Substitutions in a nanobody designed against a NIPSNAP domain-containing protein

The target, a NIPSNAP domain-containing protein from Chloroflexota (possibly one domain of it): MIVERLVFTAKFGQGDTVVTAFKEWQERFNARFGLSARLLVDVTGPMFTVVVENEYRDMAHMAEVGARERAFFAEPEFQQWFARWSNAVEQGARELYEVVA

The starting nanobody, numbered sequentially rather than by an antibody scheme: QVQLVESGGGLVQAGGSLRLSCAASGRTSIIQAMGWFRQAPGKEREFVAAIAWRGGRTYYADSVKGRFTISRDNAKNTVYLQMNSLKPEDTAVYYCAAVKIDLGYADFEGLYHYWGQGTQVTVSS

In silico complex, binder last:
Amino acid sequence: MIVERLVFTAKFGQGDTVVTAFKEWQERFNARFGLSARLLVDVTGPMFTVVVENEYRDMAHMAEVGARERAFFAEPEFQQWFARWSNAVEQGARELYEVVA
Amino acid sequence: QVQLVESGGGLVQAGGSLRLSCAASGRTSIIQAMGWFRQAPGKEREFVAAIAWRGGRTYYADSVKGRFTISRDNAKNTVYLQMNSLKPEDTAVYYCAAVKIDLGYADFEGLYHYWGQGTQVTVSS
């Protein structure tokens, strides 16, 4: 099992912008791609941290979902959504983990 | 907050080689990947190659696989595109670009937040 973590560092005071954008889209995005993403925010540690976690059966499953996501990225709807929050983010790192237990 | 400056473009004969460089400056710690796009006259800009900052994974367009190699120098915040076996069809303005948000896809220009001014590559037959 593969865990994907998208770790966003929001600009000062912009954490709510990022959280709102993902909350609005979470159910739709999960339904469209067959995902059950979790949305996390900092309790301690660096302020303005937003994390999106996805699980995949394996790398092949992740690649299959990725192919479907690529088609969606070309749509104006995605591009408009991405533009709403991407400027509120300093950076977003992508991390992949294998579940060993 | 990130500036990208390309160099190394020029005129070369078919079958020749060129090496493009892209130096990043400013807040380079936010860069998650860098890549190259190109635009020939009358054509849409197209993806060429990219390299992720974490893990160093590389991506290539099918038209350049085996001929072009993307690499990076972490100490210099610089990405290189080594272009071998050049063809007239490789003639284009080459743009360096960077993402600050890595969603796992390096070949969509809509995800690139920072762009260089471009450098001309001309391959004569």

The site combined helices and strands. The target's helices presented E69, R70, F73, F78, F82 and W85, while its strands supplied F8 and the stretch from E90 to E95. The nanobody reached across this surface mainly with its third complementarity-determining region, CDR3, with CDR1 lying along the strand edge.

All structures and binding outcomes here were predicted by computation, and none came from an experiment. Each step was compared with the parent sequence, the best design up to that point.

The first step, G104Y in CDR3, was predicted to destabilize the complex greatly. The glycine had only grazed target R94, whereas tyrosine packed against it. An added contact was evidently not enough: the loop may have needed glycine's small size or its backbone freedom. The glycine stayed.

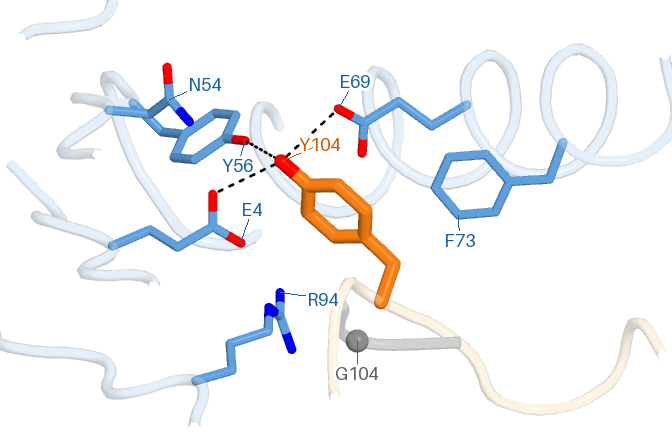
G104Y near target E69, F73 and R94, with the old side chain in gray, the new one in orange and target residues in blue. The close-ups each come from a single predicted structure, whose polar contacts are dashed; the text follows the consensus of the predictions, so the two can differ.

With R27I in CDR1, predicted affinity was essentially unchanged. Arginine had formed a salt bridge with target E90, and isoleucine made no lasting contact. The bridge seemed to contribute little, as is common for charge pairs exposed to water. The parent sequence was kept.

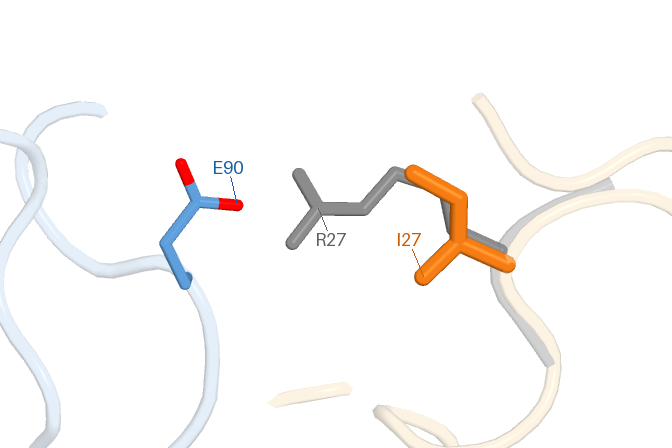
R27I beside target E90.

F108W in CDR3 was computed to be highly unfavorable. Phenylalanine had rested on target R70 and F73. Tryptophan kept F73 but left R70 for F78 and F82, while binder L111 lost target F78 and binder D102 lost its packing on target R94. The larger ring probably intruded on space that its neighbors used, and it was not retained.

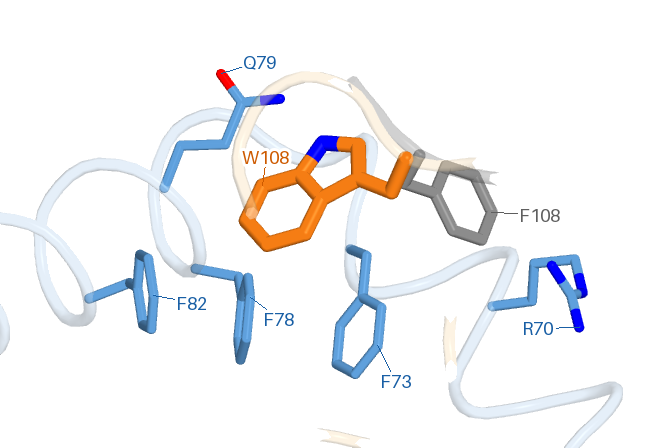
F108W among target R70, F73, F78 and F82.

Predicted affinity fell with L103V in CDR3. Leucine had packed against target F8 and F82, but valine reached only F73. Both side chains are nonpolar, so the likely difference was shape: valine is shorter and branches closer to the backbone. Leucine remained.

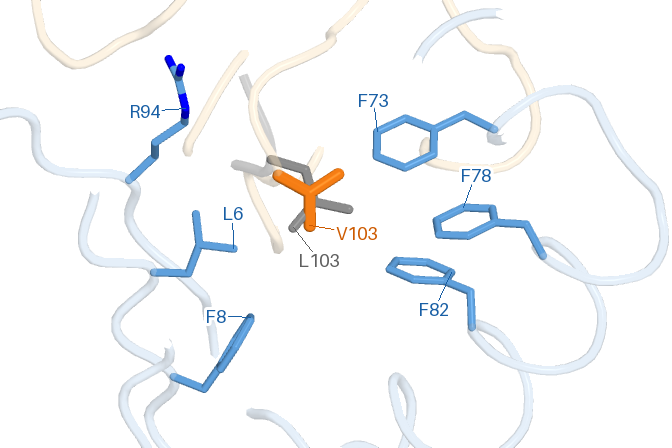
L103V with target F8, F73 and F82.

D107E in CDR3 was predicted to stabilize the complex. Aspartate already formed a salt bridge with target R70; glutamate preserved it and also packed against that arginine. The extra methylene plausibly allowed a closer fit with the same charge. This variant became the parent sequence.

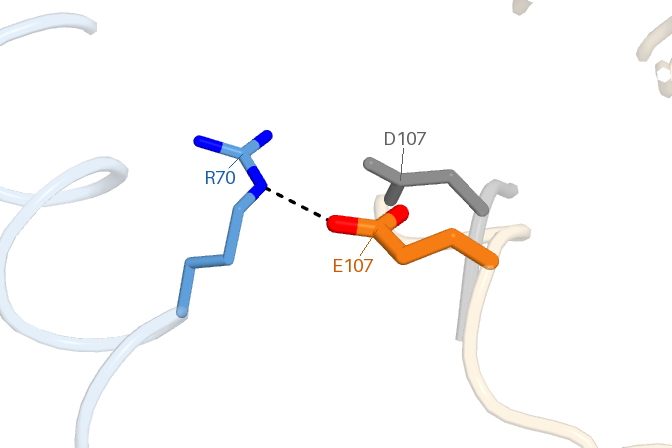
D107E beside target R70.

For Y105H, also in CDR3, predicted affinity was higher. Tyrosine had lain against target G66, E69, R70 and F73, with a hydrogen bond to E69. Histidine gave up the R70 contact but kept the other packing and that bond, and binder L103 and L111 picked up contact with target F73. A smaller polar ring may have let the loop settle more snugly against the helix. H105 was carried forward with E107.

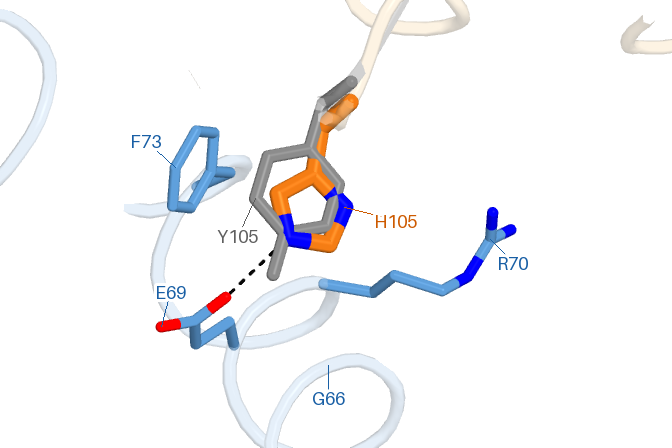
Y105H against target G66, E69, R70 and F73.

Predicted affinity dropped steeply with I101P in CDR3. Isoleucine had occupied a largely nonpolar pocket formed by target F8, F82, W85, S86, V89 and G92. The variant could not be placed reliably on the target, so its contacts were unknown. Proline probably filled the pocket poorly, and it also constrains the backbone. The parent sequence stood.

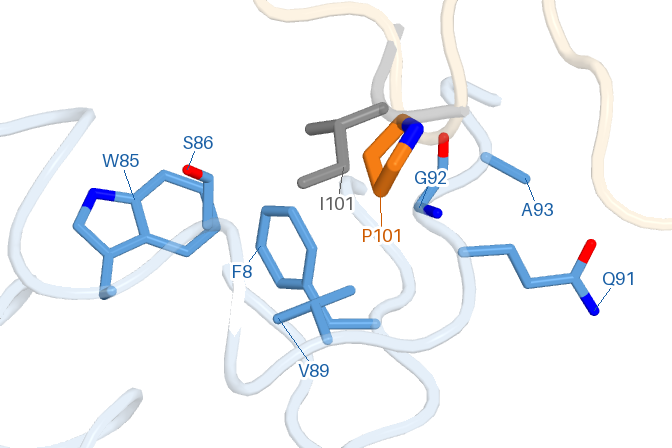
I101P laid onto the earlier design's pose, near target F8, W85, V89 and G92.

The next step, D102L in CDR3, was computed to be strongly unfavorable. Aspartate had packed on target R94 while its backbone hydrogen-bonded to that of target G92. Leucine held neither contact, and binder Q32 lost its original contacts along the same strand. New hydrogen bonds elsewhere did not compensate. A nonpolar group beside the arginine may have unsettled the backbone pairing, and the substitution was dropped.

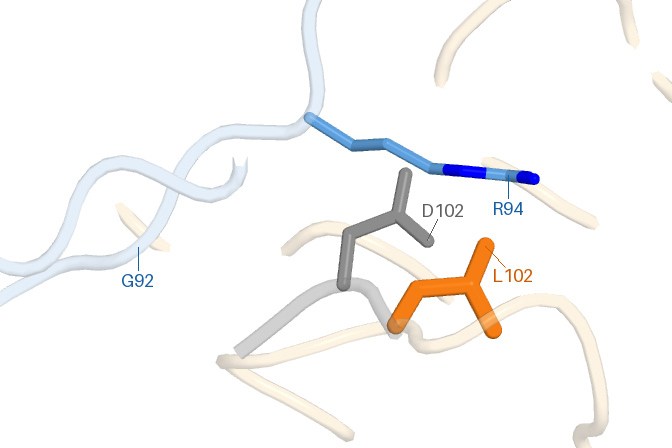
D102L beside target G92 and R94.

Q32V in CDR1 and G110I in CDR3 together left predicted affinity about level. Glutamine had hydrogen-bonded to target Q91 and packed on G92 and A93, whereas valine only packed on Q91. Isoleucine reached target Q79, where glycine had merely brushed F82. Binder R54 gained a salt bridge with target E95, while binder K100 lost its bond to target S86. Gains and losses may have cancelled, but the two effects could not be separated. Neither substitution was kept.

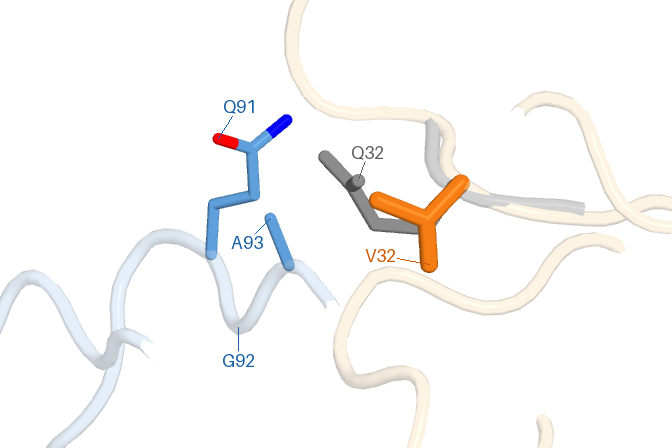
Q32V along target Q91, G92 and A93.

The CDR3 pair I101R and L111N was predicted to destabilize the complex severely. No dependable binding arrangement emerged. In the parent sequence, I101 filled the pocket by target F8 and W85, and L111 lay on target F73, F78 and F82. Charged or polar groups are costly to bury against such surfaces, so either substitution could have been responsible. Both were discarded.

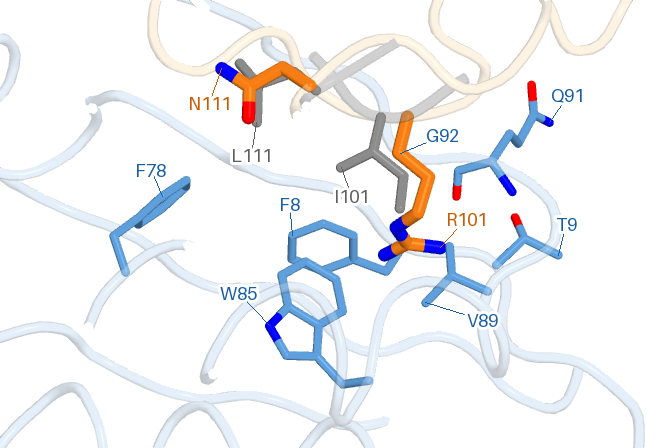
I101R and L111N laid onto the earlier design's pose, near target F8, F78, W85 and V89.

With H105A and L111D, both in CDR3, predicted affinity was far lower. Again the model could not settle on a pose. Alanine removed the ring that had packed on the helix and hydrogen-bonded to target E69, while aspartate put a charge where leucine had met the target's phenylalanines. Each was a plausible cause, and the parent sequence was retained.

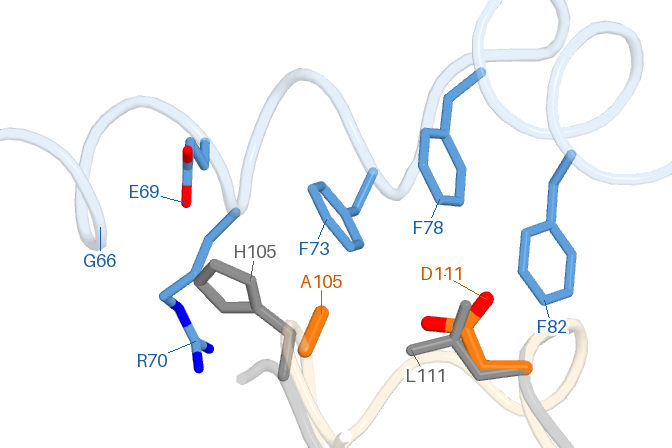
H105A and L111D laid onto the earlier design's pose, near target E69, F73, F78 and F82.

I30N in CDR1 made no appreciable difference to predicted affinity. Asparagine packed on target Q91 as isoleucine had and added a hydrogen bond to the backbone of target E90, while binder L103 lost contact with target F8. The position appeared to accept polar and nonpolar side chains alike. Isoleucine stayed.

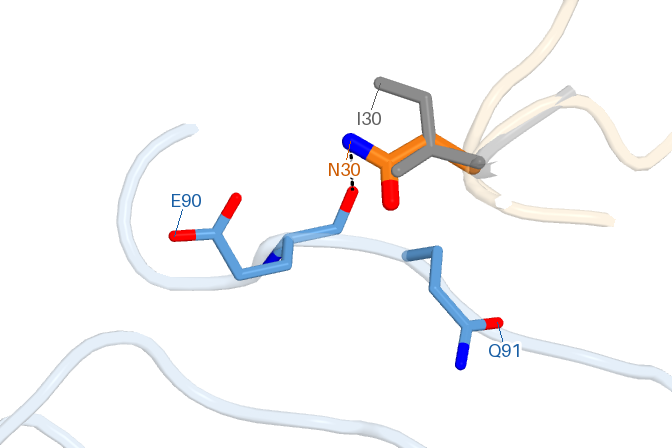
I30N beside target E90 and Q91.

Predicted affinity fell sharply when I30L in CDR1 was combined with G104L in CDR3. L30 extended the packing from target Q91 to E90, and L104 pressed on target R94, which glycine had hardly reached. Binder Q32 lost its bond to target Q91, and binder L103 lost target F8. The earlier result with G104Y made bulk at 104 the likelier cause, although this step did not isolate it. Neither substitution went forward.

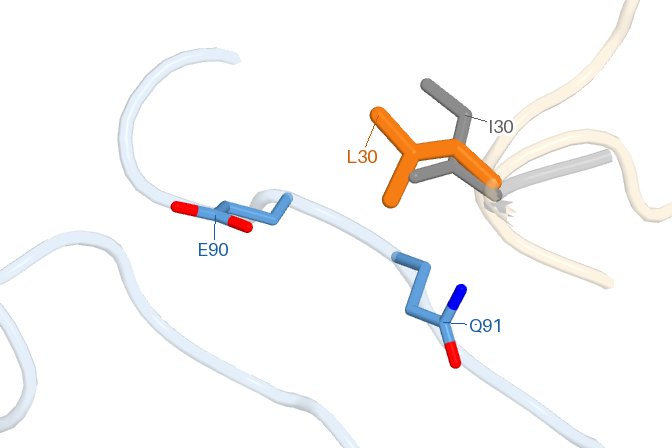
I30L beside target E90 and Q91.

L103T in CDR3 was computed to be unfavorable. In this parent sequence, leucine touched target F8, F73, F78 and F82; threonine kept only F73 and F82. Like valine, it is short and branched near the backbone, and both lost F8. That suggested leucine's reach mattered, and leucine was kept.

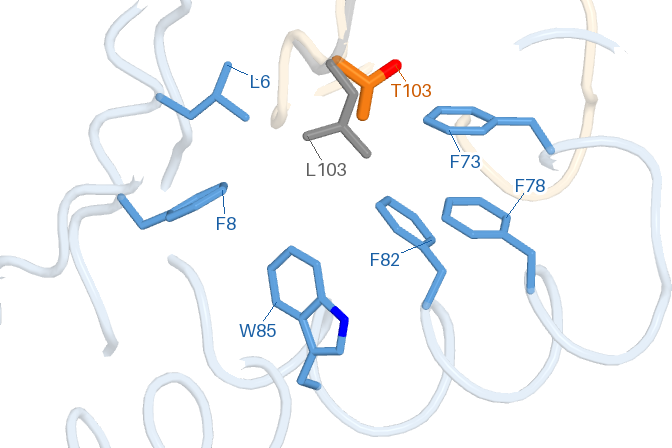
L103T among target F8, F73, F78 and F82.

Predicted affinity was lower with L111A in CDR3. Leucine had covered target F73, F78 and F82, while alanine scarcely met F82. Binder L103 gained contact with target W81 and the CDR1 contacts shifted, but this apparently did not replace the lost nonpolar packing. The substitution was set aside.

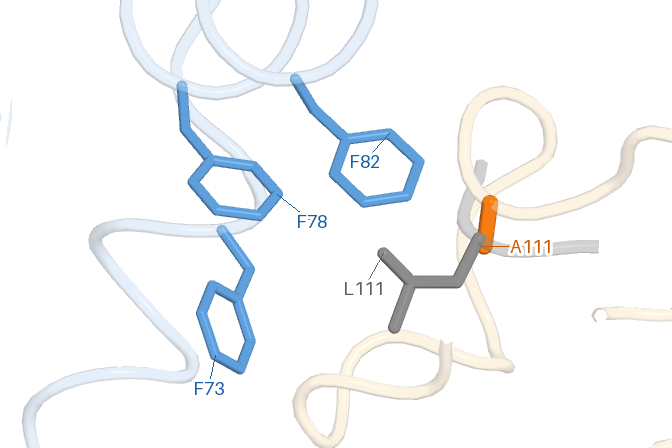
L111A facing target F73, F78 and F82.

I101L in CDR3 was predicted to destabilize the complex greatly. Leucine touched target F8, F82, W85, S86 and V89 just as isoleucine had, exchanging only G92 for Q91. These contacts did not explain so large a loss. The pocket, or the binder's backbone there, may have depended on isoleucine's particular branching. I101 remained.

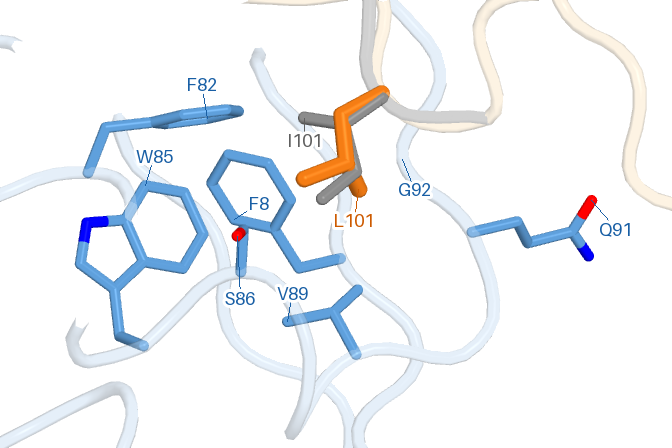
I101L among target F8, F82, W85 and V89.

After R27Y in CDR1, predicted affinity held roughly steady. The salt bridge with target E90 gave way to a glancing contact from tyrosine. As with R27I, removing the charge seemed to cost little, and the parent sequence did not change.

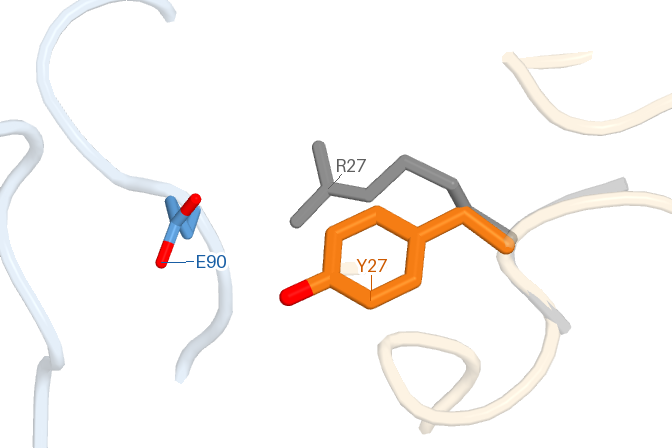
R27Y beside target E90.

Predicted affinity rose with A52L in CDR2 and G110Y in CDR3. Neither alanine nor leucine at 52 made lasting contact with the target. At 110, where glycine had only skimmed target F82, tyrosine packed on F73, F78, Q79 and F82 and hydrogen-bonded to the backbone of F73. Binder H113 gained a bond to target S86, binder R57 no longer sat near the like charge of target R94, and binder L111 lost target F78. Tyrosine's aromatic packing offered a plausible explanation, but neither substitution was tested alone. Both entered the parent sequence.

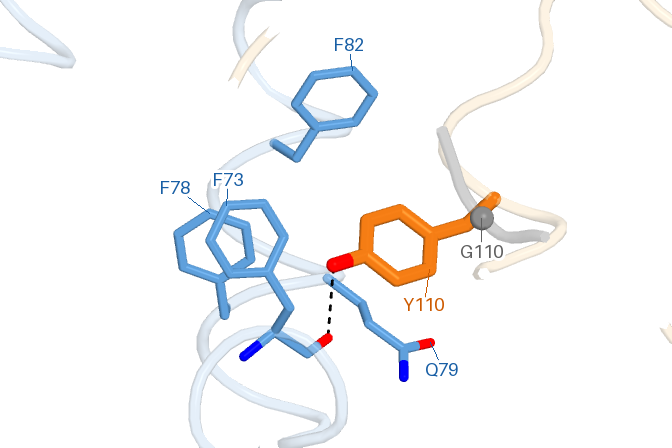
G110Y against target F73, F78, Q79 and F82.

D102E in CDR3 had a neutral effect on predicted affinity. Glutamate preserved the backbone bond with target G92 and the packing on target R94, and it added a salt bridge with R94. The cost of ordering a longer side chain may have offset the new bridge. Aspartate was retained.

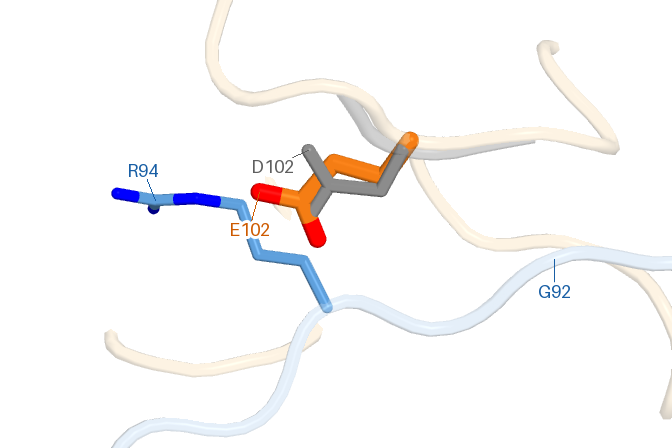
D102E beside target G92 and R94.

The best design carried A52L, Y105H, D107E and G110Y. Its predicted affinity was far higher than that of the starting nanobody, and its interface was modelled with confidence.

Its sequence was: QVQLVESGGGLVQAGGSLRLSCAASGRTSIIQAMGWFRQAPGKEREFVAAILWRGGRTYYADSVKGRFTISRDNAKNTVYLQMNSLKPEDTAVYYCAAVKIDLGHAEFEYLYHYWGQGTQVTVSS

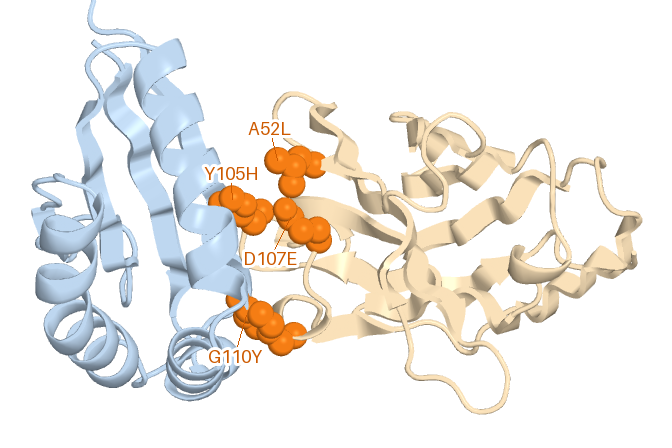
The final complex, with the target in pale blue, the binder in pale orange and side chains that differ from the start as orange spheres.

Overall, the predictions favored a CDR3 fitted closely to the target's aromatic surface. They called for isoleucine at binder position 101, in the pocket by target F8, F82 and W85, and for leucine at 103 and 111 against the phenylalanines. Phenylalanine was preferred to tryptophan at 108. Tyrosine at 110 was favored in combination with leucine at 52.

Around that core, the predictions favored histidine at binder position 105 beside target E69, glutamate at 107 beside target R70, and either acidic residue at 102, where the backbone paired with target G92. Position 104 did best as glycine. Binder positions 27 and 30 were tolerant but offered no predicted gain.

The changes to avoid, by these predictions, were replacing I101 even with its isomer, shortening L103 or L111, enlarging G104 or F108, and putting leucine at 102. Polar or charged groups in the nonpolar core also looked risky, though the evidence at 101 and 111 came only from paired substitutions. An extra contact did not reliably raise predicted affinity, and the fit of the whole loop appeared to matter more.